Shaping a nanobody against an ABM domain-containing protein

How does a binder grip a surface where opposite charges sit beside small nonpolar patches and a glycine-rich loop? Polar groups that give up water need new partners, while nonpolar ones need a close fit. This site on an ABM domain-containing protein from Pseudomonadota poses both problems to a nanobody. All structures and outcomes here are computed predictions, and none was measured in an experiment.

Target: MTAMNVVHMRVKPGKEDDYVRLHQEMDIRSMPGGRNFWLIRSGERSFVVVGEWDSLEAMANARPAMVANLDKLRPLLEDLGGGRGLTEPWSGEVSLHVKP

Starting nanobody: QVQLQESGGGLVQPGGSLRLSCAASGSISLIYDMGWYRQPPGKQREWVATISSNGGTYYADSVKGRFAISRDNAKNTVYLQMNDLKPEDTAVYYCNAKTFRGQSWGQGTQVTVSS

Co-folded model of the target and the binder:
């Protein structure tokens, strides 16, 4: 069953282009069971990463590679505030997909 | 679910040291990072340090060179060694664990740096 992970991050002032470039350089195609990847810019320095996976198992197996990629991004991140830290994650199986 | 228990807070003089501990239990295999956060008096909680499941360590600028985060995998425990403590380090320190499904917080431990 299709699974997705979502991570909210805020980037330090002036690091937005570096942040996007690091994502472009990541080889997400090497992650078995990965389907699509989106980087959403939800504000000036606010970004949401969305990954689509074949299953929760595929996503869990990709964890070491996803952590390695996140480790490259952490120097560019600032605290989200409100006690959220550098990253605010969610994930789960897709319960409903409405197609046009 | 991940449960976190902090310890090691206390009163210390400027220039002193403390070591905080955070023991994790429950669904610990889902954790992708653990970290320390602090809430100074009258301020919002702020990030201090992170250790990733791959062992990478990361620090807020205000604590680089003074604080060191480490992990004992056998005990599922993360430590924050705090050296050269300053009055501005006074805060409640919270342990945090992030998983792909969300995050968990400890209850907090008070650190007070005062002459």
């Amino acid at each position: 069953m299709t699974a997705m992970n979502v991570v909210h991050m805020r980037v330090k002032p002036g690091k937005e282009d570096d942040y996007v470039r690091l994502h472009q350089e990541m080889d997400i195609r090497s992650m078995p069971g990965g389907r699509n990847f989106w980087l959403i810019r939800s504000g000036e320095r606010s970004f949401v990463v969305v990954g689509e996976w074949d299953s929760l198992e595929a996503m869990a197996n990709a964890r070491p590679a996803m952590v390695a990629n996140l480790d490259k991004l952490r120097p560019l991140l600032e605290d989200l505030g409100g006690g959220r830290g550098l990253t605010e994650p969610w994930s789960g199986e897709v319960s409903l997909h409405v197609k046009p | 679910q991940v449960q976190l228990q902090e310890s090691g807070g206390g009163l210390v003089q400027p220039g002193g040291s403390l070591r905080l501990s955070c023991a994790a239990s429950g669904s610990i295999s889902l954790i992708y990072d653990m970290g320390w956060y602090r809430q100074p008096p009258g301020k919002q909680r702020e990030w201090v340090a992170t250790i990733s499941s791959n062992g990478g360590t990361y620090y807020a600028d205000s604590v680089k060179g003074r604080f060191a985060i480490s992990r004992d995998n056998a005990k599922n425990t993360v430590y924050l060694q705090m050296n050269d403590l300053k009055p501005e380090d006074t805060a409640v320190y919270y342990c945090n664990a992030k998983t792909f499904r969300g995050q968990s917080w400890g209850q907090g431990t008070q650190v007070t740096v005062s002459s």

Numbering runs sequentially along each chain and follows no antibody scheme. The binder meets the target with its three variable loops, CDR1 to CDR3, and part of its framework. Each round edits the best design so far and is judged against it, and only improvements are carried forward.

Does R101G confer improved recognition of the target? No, predicted recognition is about the same. In CDR3, the arginine only brushes target L56, W90 and S91, while glycine makes a backbone hydrogen bond to S91. The long side chain seems dispensable, but the starting design stays.

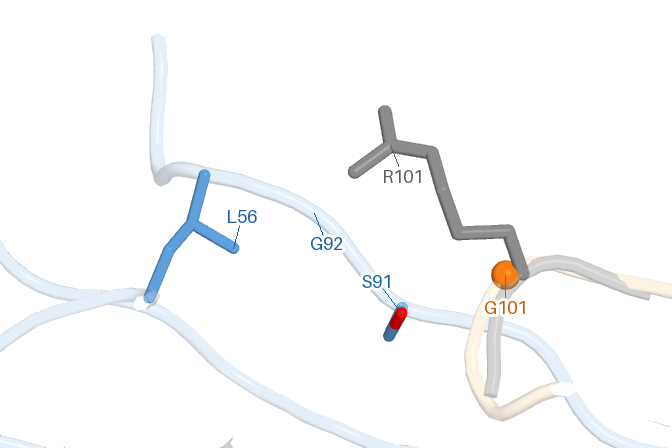
R101G near target L56, S91 and G92, with the old side chain gray, the new one orange and target residues blue. Each close-up shows one of several predicted models, with close polar atoms joined by dashes; only those that persist from model to model count as bonds in the text.

Do T50G and N54F together reduce binding? Yes, predicted binding falls sharply. In CDR2, binder T50 grazes target R74, while binder N54 hydrogen-bonds to the backbone of target P64 and rests against V67. The variant has no reliable placement on the target, and neither edit can be blamed alone.

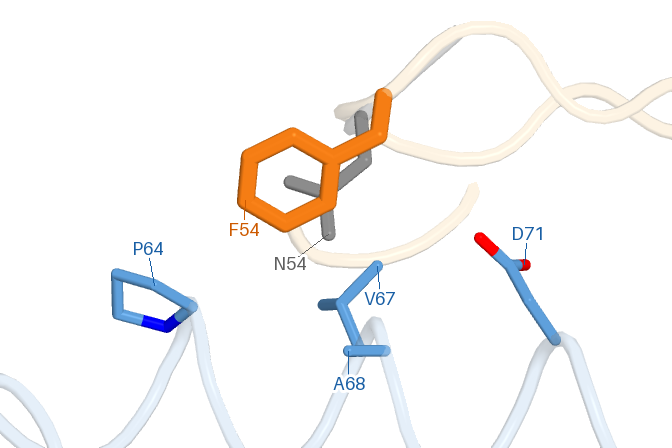
N54F with target P64, V67, A68 and D71.

Does R101V leave affinity intact? No, predicted affinity drops. Of the arginine's faint contacts, valine keeps only target S91, and binder K98 loses its hydrogen bond to the backbone of target T87. Since glycine is tolerated here, valine's branching may be constraining the loop.

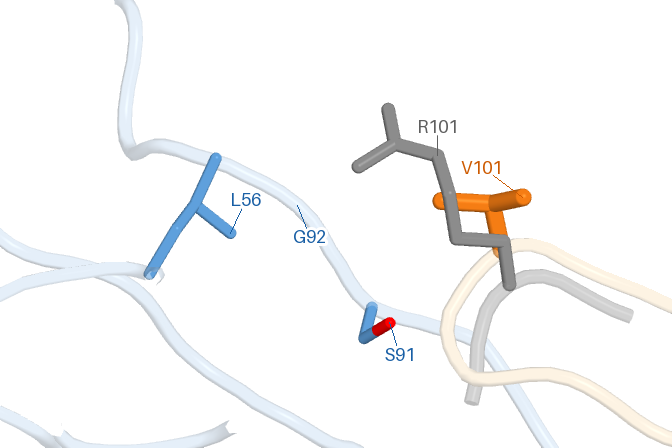
R101V with target L56, S91 and G92.

What does F100S do to binding? It weakens predicted binding. The CDR3 phenylalanine lies against target R63 and M66, and its backbone bonds to target S91. Serine retains some of that bonding but none of the packing, which may explain the decline.

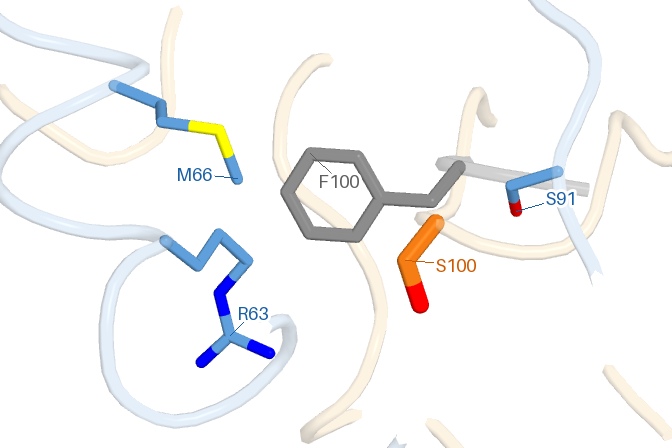
F100S with target R63, M66 and S91.

May I ask whether S52E is bad news for binding? Yes, the prediction is very bad news. This CDR2 serine hydrogen-bonds to target D71, and with glutamate no dependable binding arrangement emerges. A longer, negative side chain probably crowds and repels the aspartate.

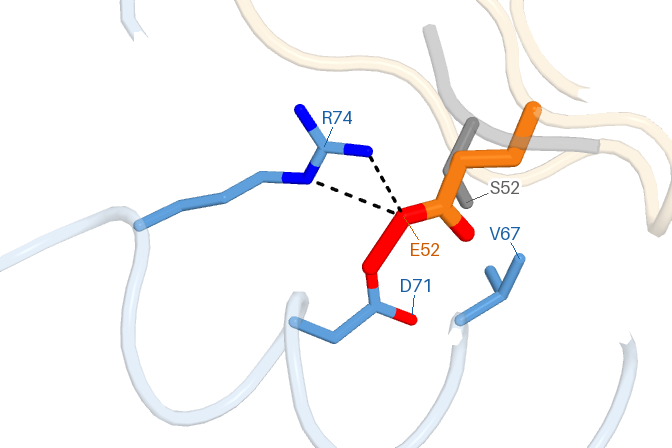
S52E with target V67, D71 and R74.

Should I prioritize F100N when choosing which binders to make? Not on this design, where predicted binding falls. Like serine, asparagine keeps a backbone hydrogen bond to target S91 but gives up the ring's contact with target R63 and M66, apparently without compensation.

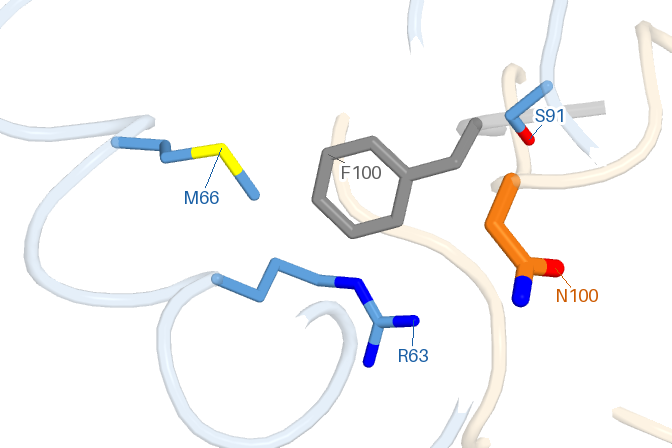
F100N with target R63, M66 and S91.

Do D33E and N54Q confer improved recognition? Yes, predicted recognition improves, and both edits enter the best design so far. In CDR1, the longer glutamate preserves the salt bridge to target R74. The glutamine still touches target V67 but lacks the bond to P64. Binder Y58 gains packing against target P75 and loses a hydrogen bond to D71. These exchanges do not reveal which edit helps.

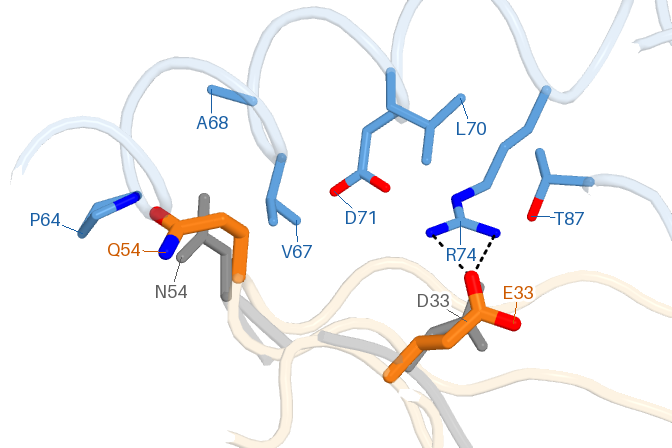
N54Q and D33E with target P64, V67, A68, L70, D71, R74 and T87.

Does G56S reduce binding? Yes, it reduces modelled binding. The CDR2 glycine hardly meets target D71, whereas serine hydrogen-bonds to it, and binder Q54 gains contacts with target P64 and A68. Binder Y58 trades packing against target D71 for a hydrogen bond, and binder W47 loses its backbone bond to target D79. The rearrangement may cost more than the new bonds repay.

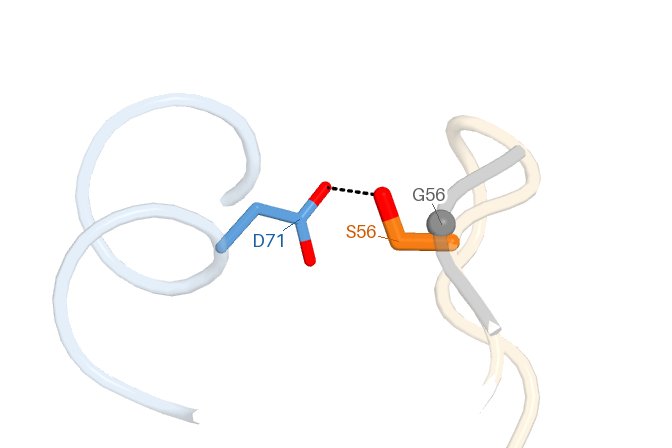
G56S with target D71.

Does S29P leave affinity intact? No, computed affinity drops. In this design the CDR1 serine only skims target R63. Proline makes a backbone hydrogen bond there, but binder K98 loses its bond to the backbone of target T87. Proline's rigidity may shift how the loops sit.

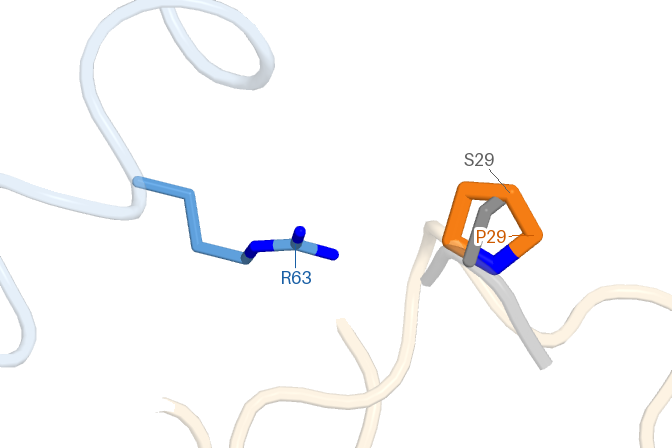
S29P with target R63.

What does E33Y do to binding? It greatly weakens predicted binding. The glutamate pairs with target R74, and the tyrosine variant cannot be placed with confidence. Lost charge is a likely cause, though the bulky ring could contribute.

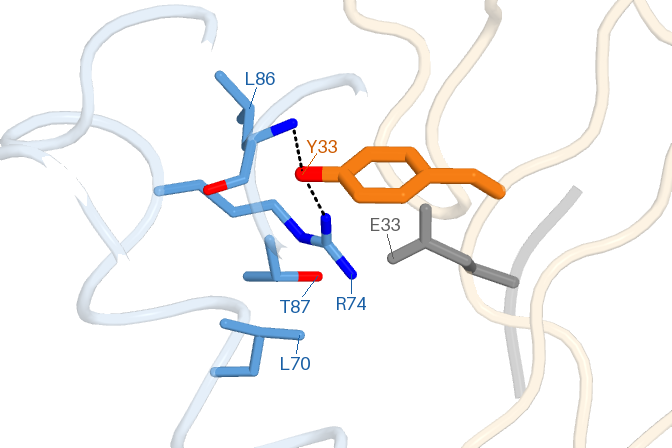
E33Y with target L70, R74, L86 and T87.

Is E33T bad news for binding? Yes, predicted binding is far worse. Threonine cannot form the salt bridge to target R74 either, and the complex is again uncertain. With both a small and a large neutral residue failing, the negative charge appears to be what matters.

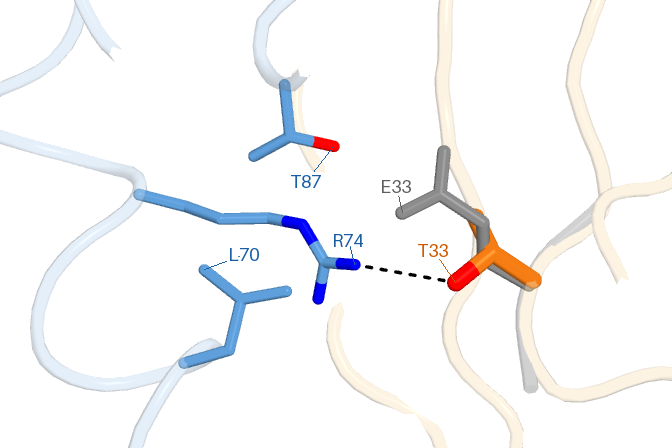
E33T with target L70, R74 and T87.

Should I prioritize G56H? No, expected binding falls steeply. Histidine presses against target D71 and hydrogen-bonds to it, and other contacts appear with target R63, L70 and R84. Yet, as with serine, binder Y58 stops packing against target D71 and binder W47 loses its bond to target D79. This position seems to suit glycine's small size or flexibility.

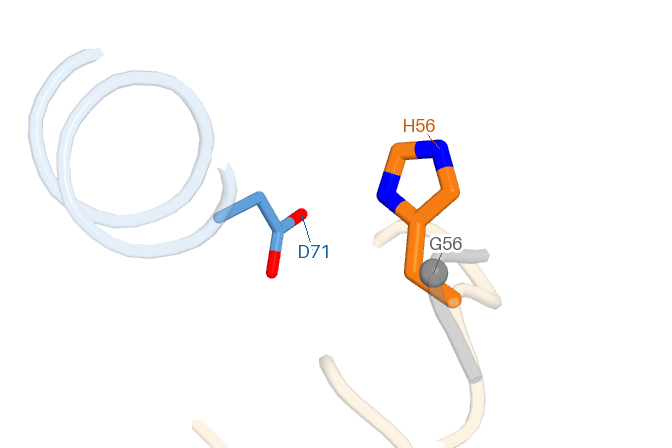
G56H with target D71.

Does Y58K confer improved recognition? No, predicted recognition worsens greatly. The CDR2 tyrosine lies across target D71, R74 and P75 and bonds to the D71 backbone. Lysine instead touches target L86 and brings its positive charge near target K12. Lost ring packing and repulsion plausibly outweigh the new contacts that CDR1 makes.

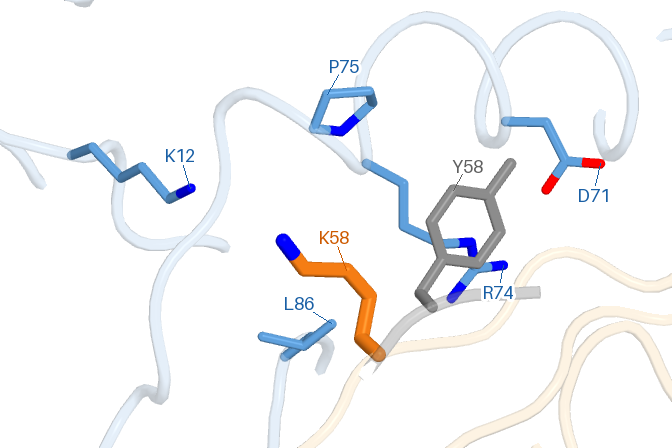
Y58K with target K12, D71, R74, P75 and L86.

Does F100N reduce binding now that the binder carries E33 and Q54? No, it greatly increases predicted binding and is carried forward. In this design phenylalanine offers only a backbone bond to target S91. Asparagine keeps that, meets target M59 and hydrogen-bonds to R63. CDR2 gains contacts with target P64, A68 and D71, while the framework loses some with target D79, G83 and G85. The same edit hurt the starting design, perhaps because there the ring had packing to lose and asparagine found no new partner.

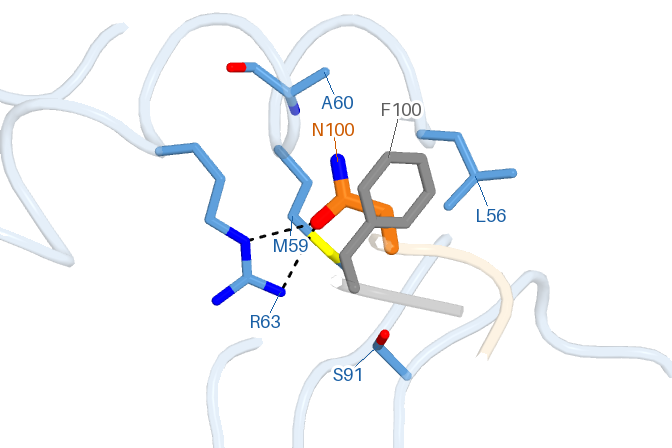
F100N with target L56, M59, A60, R63 and S91.

Do G56S and N100S leave affinity intact? No, predicted affinity drops. Binder S100 keeps the bonds to target R63 and S91 but loses M59. Binder S56 bonds to target D71, while binder Q54 loses its packing against target P64 and A68. G56S was unfavorable alone earlier, but this round cannot separate the two edits.

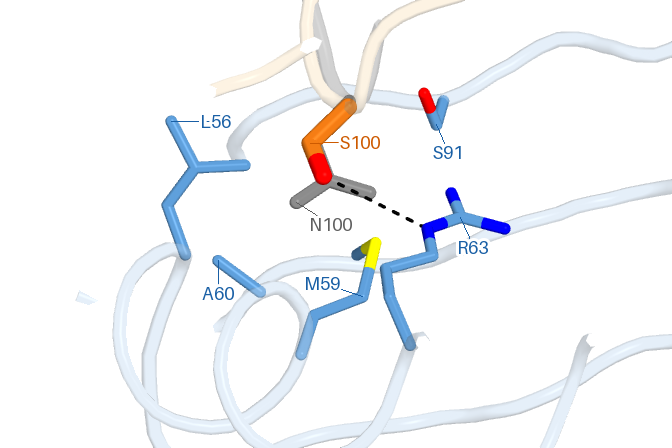
N100S with target L56, M59, A60, R63 and S91.

What does K98R do to binding? It strengthens predicted binding and joins the best design so far. The CDR3 lysine rests against target P89, whereas arginine hydrogen-bonds to the backbone of target R84 and T87 and to the T87 side chain. Its broad guanidinium group probably suits this loop by reaching several acceptors at once. Binder Y37 and R45 also regain contact with the loop, although binder Q54 and Y58 lose some contacts.

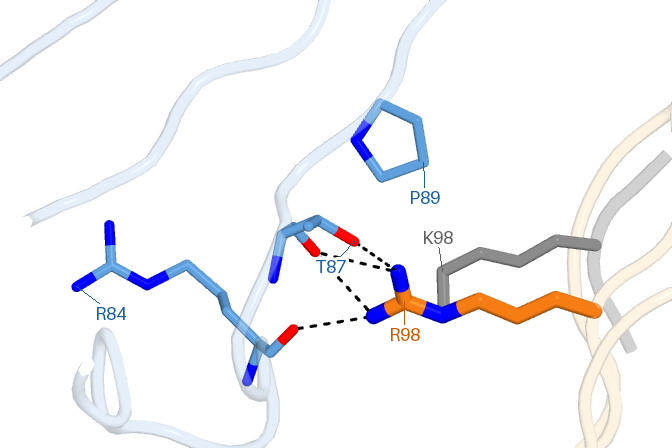
K98R with target R84, T87 and P89.

Are Y32N and S53Y bad news for binding? Yes, the pair is predicted to bind far worse. Binder Y32 in CDR1 leans on target R63 and V67, while binder S53 in CDR2 scarcely reaches that valine. The variant has no trustworthy placement. Removing one ring, adding the other, or both could be responsible.

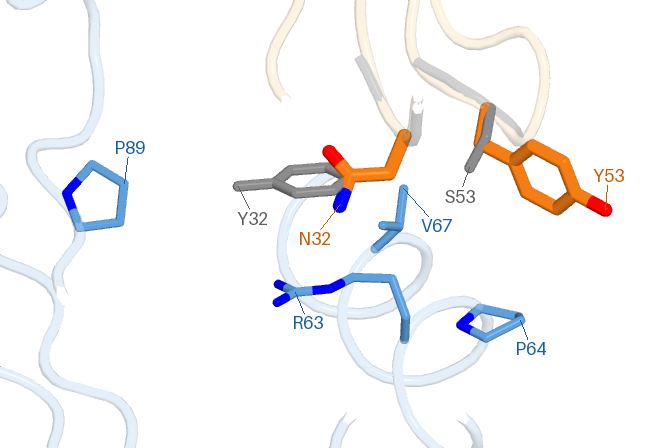
Y32N and S53Y laid onto the earlier design's pose, with target R63, P64, V67 and P89.

Should I prioritize R98L? No, predicted binding falls sharply. Leucine's side chain cannot make arginine's hydrogen bonds to target R84 and T87. The binder sits differently, with leucine against target V67, suggesting that a long, positive side chain here helps set its orientation.

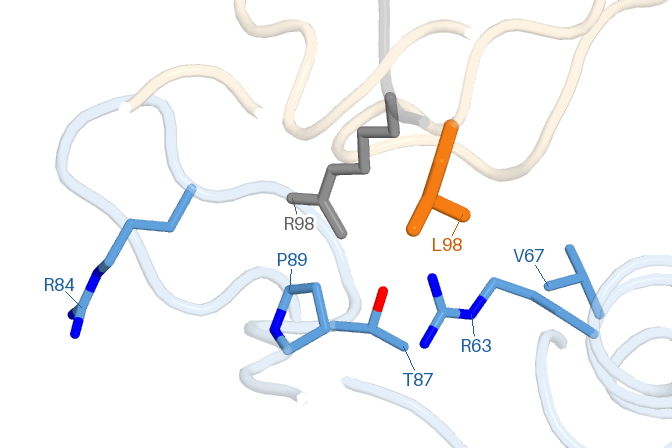
R98L with target R63, V67, R84, T87 and P89.

Which design is best overall? It carries D33E, N54Q, K98R and F100N, and is predicted to bind far better than the start, with a confidently modelled interface.

Final nanobody: QVQLQESGGGLVQPGGSLRLSCAASGSISLIYEMGWYRQPPGKQREWVATISSQGGTYYADSVKGRFAISRDNAKNTVYLQMNDLKPEDTAVYYCNARTNRGQSWGQGTQVTVSS

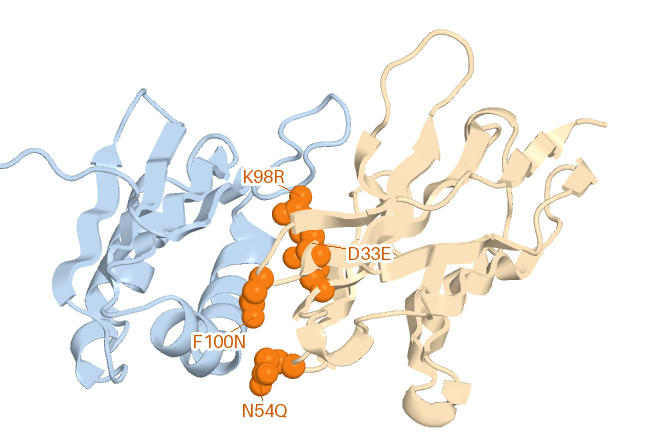
The whole final complex, with the target pale blue, the binder pale orange and side chains that differ from the start as orange spheres.

What does this target want from a binder? Around target D71 and R74, the predictions favor an acid at binder position 33 for the salt bridge, a small hydrogen-bonding serine at 52 and a tyrosine at 58. They favor arginine at binder position 98 to hold the target's glycine-rich loop, supported by framework Y37, R45 and W47. Binder Y32 and Q54 cover target V67, though neither was tested alone. Asparagine at binder position 100 bonds to target R63, but is favored only once E33 and Q54 are present.

On the binder, the predictions argue against neutral residues at 33, glutamate at 52, lysine at 58, leucine at 98, proline at 29 and valine at 101. They also favor keeping glycine at 56, where an added hydrogen bond repeatedly comes with a poorer design.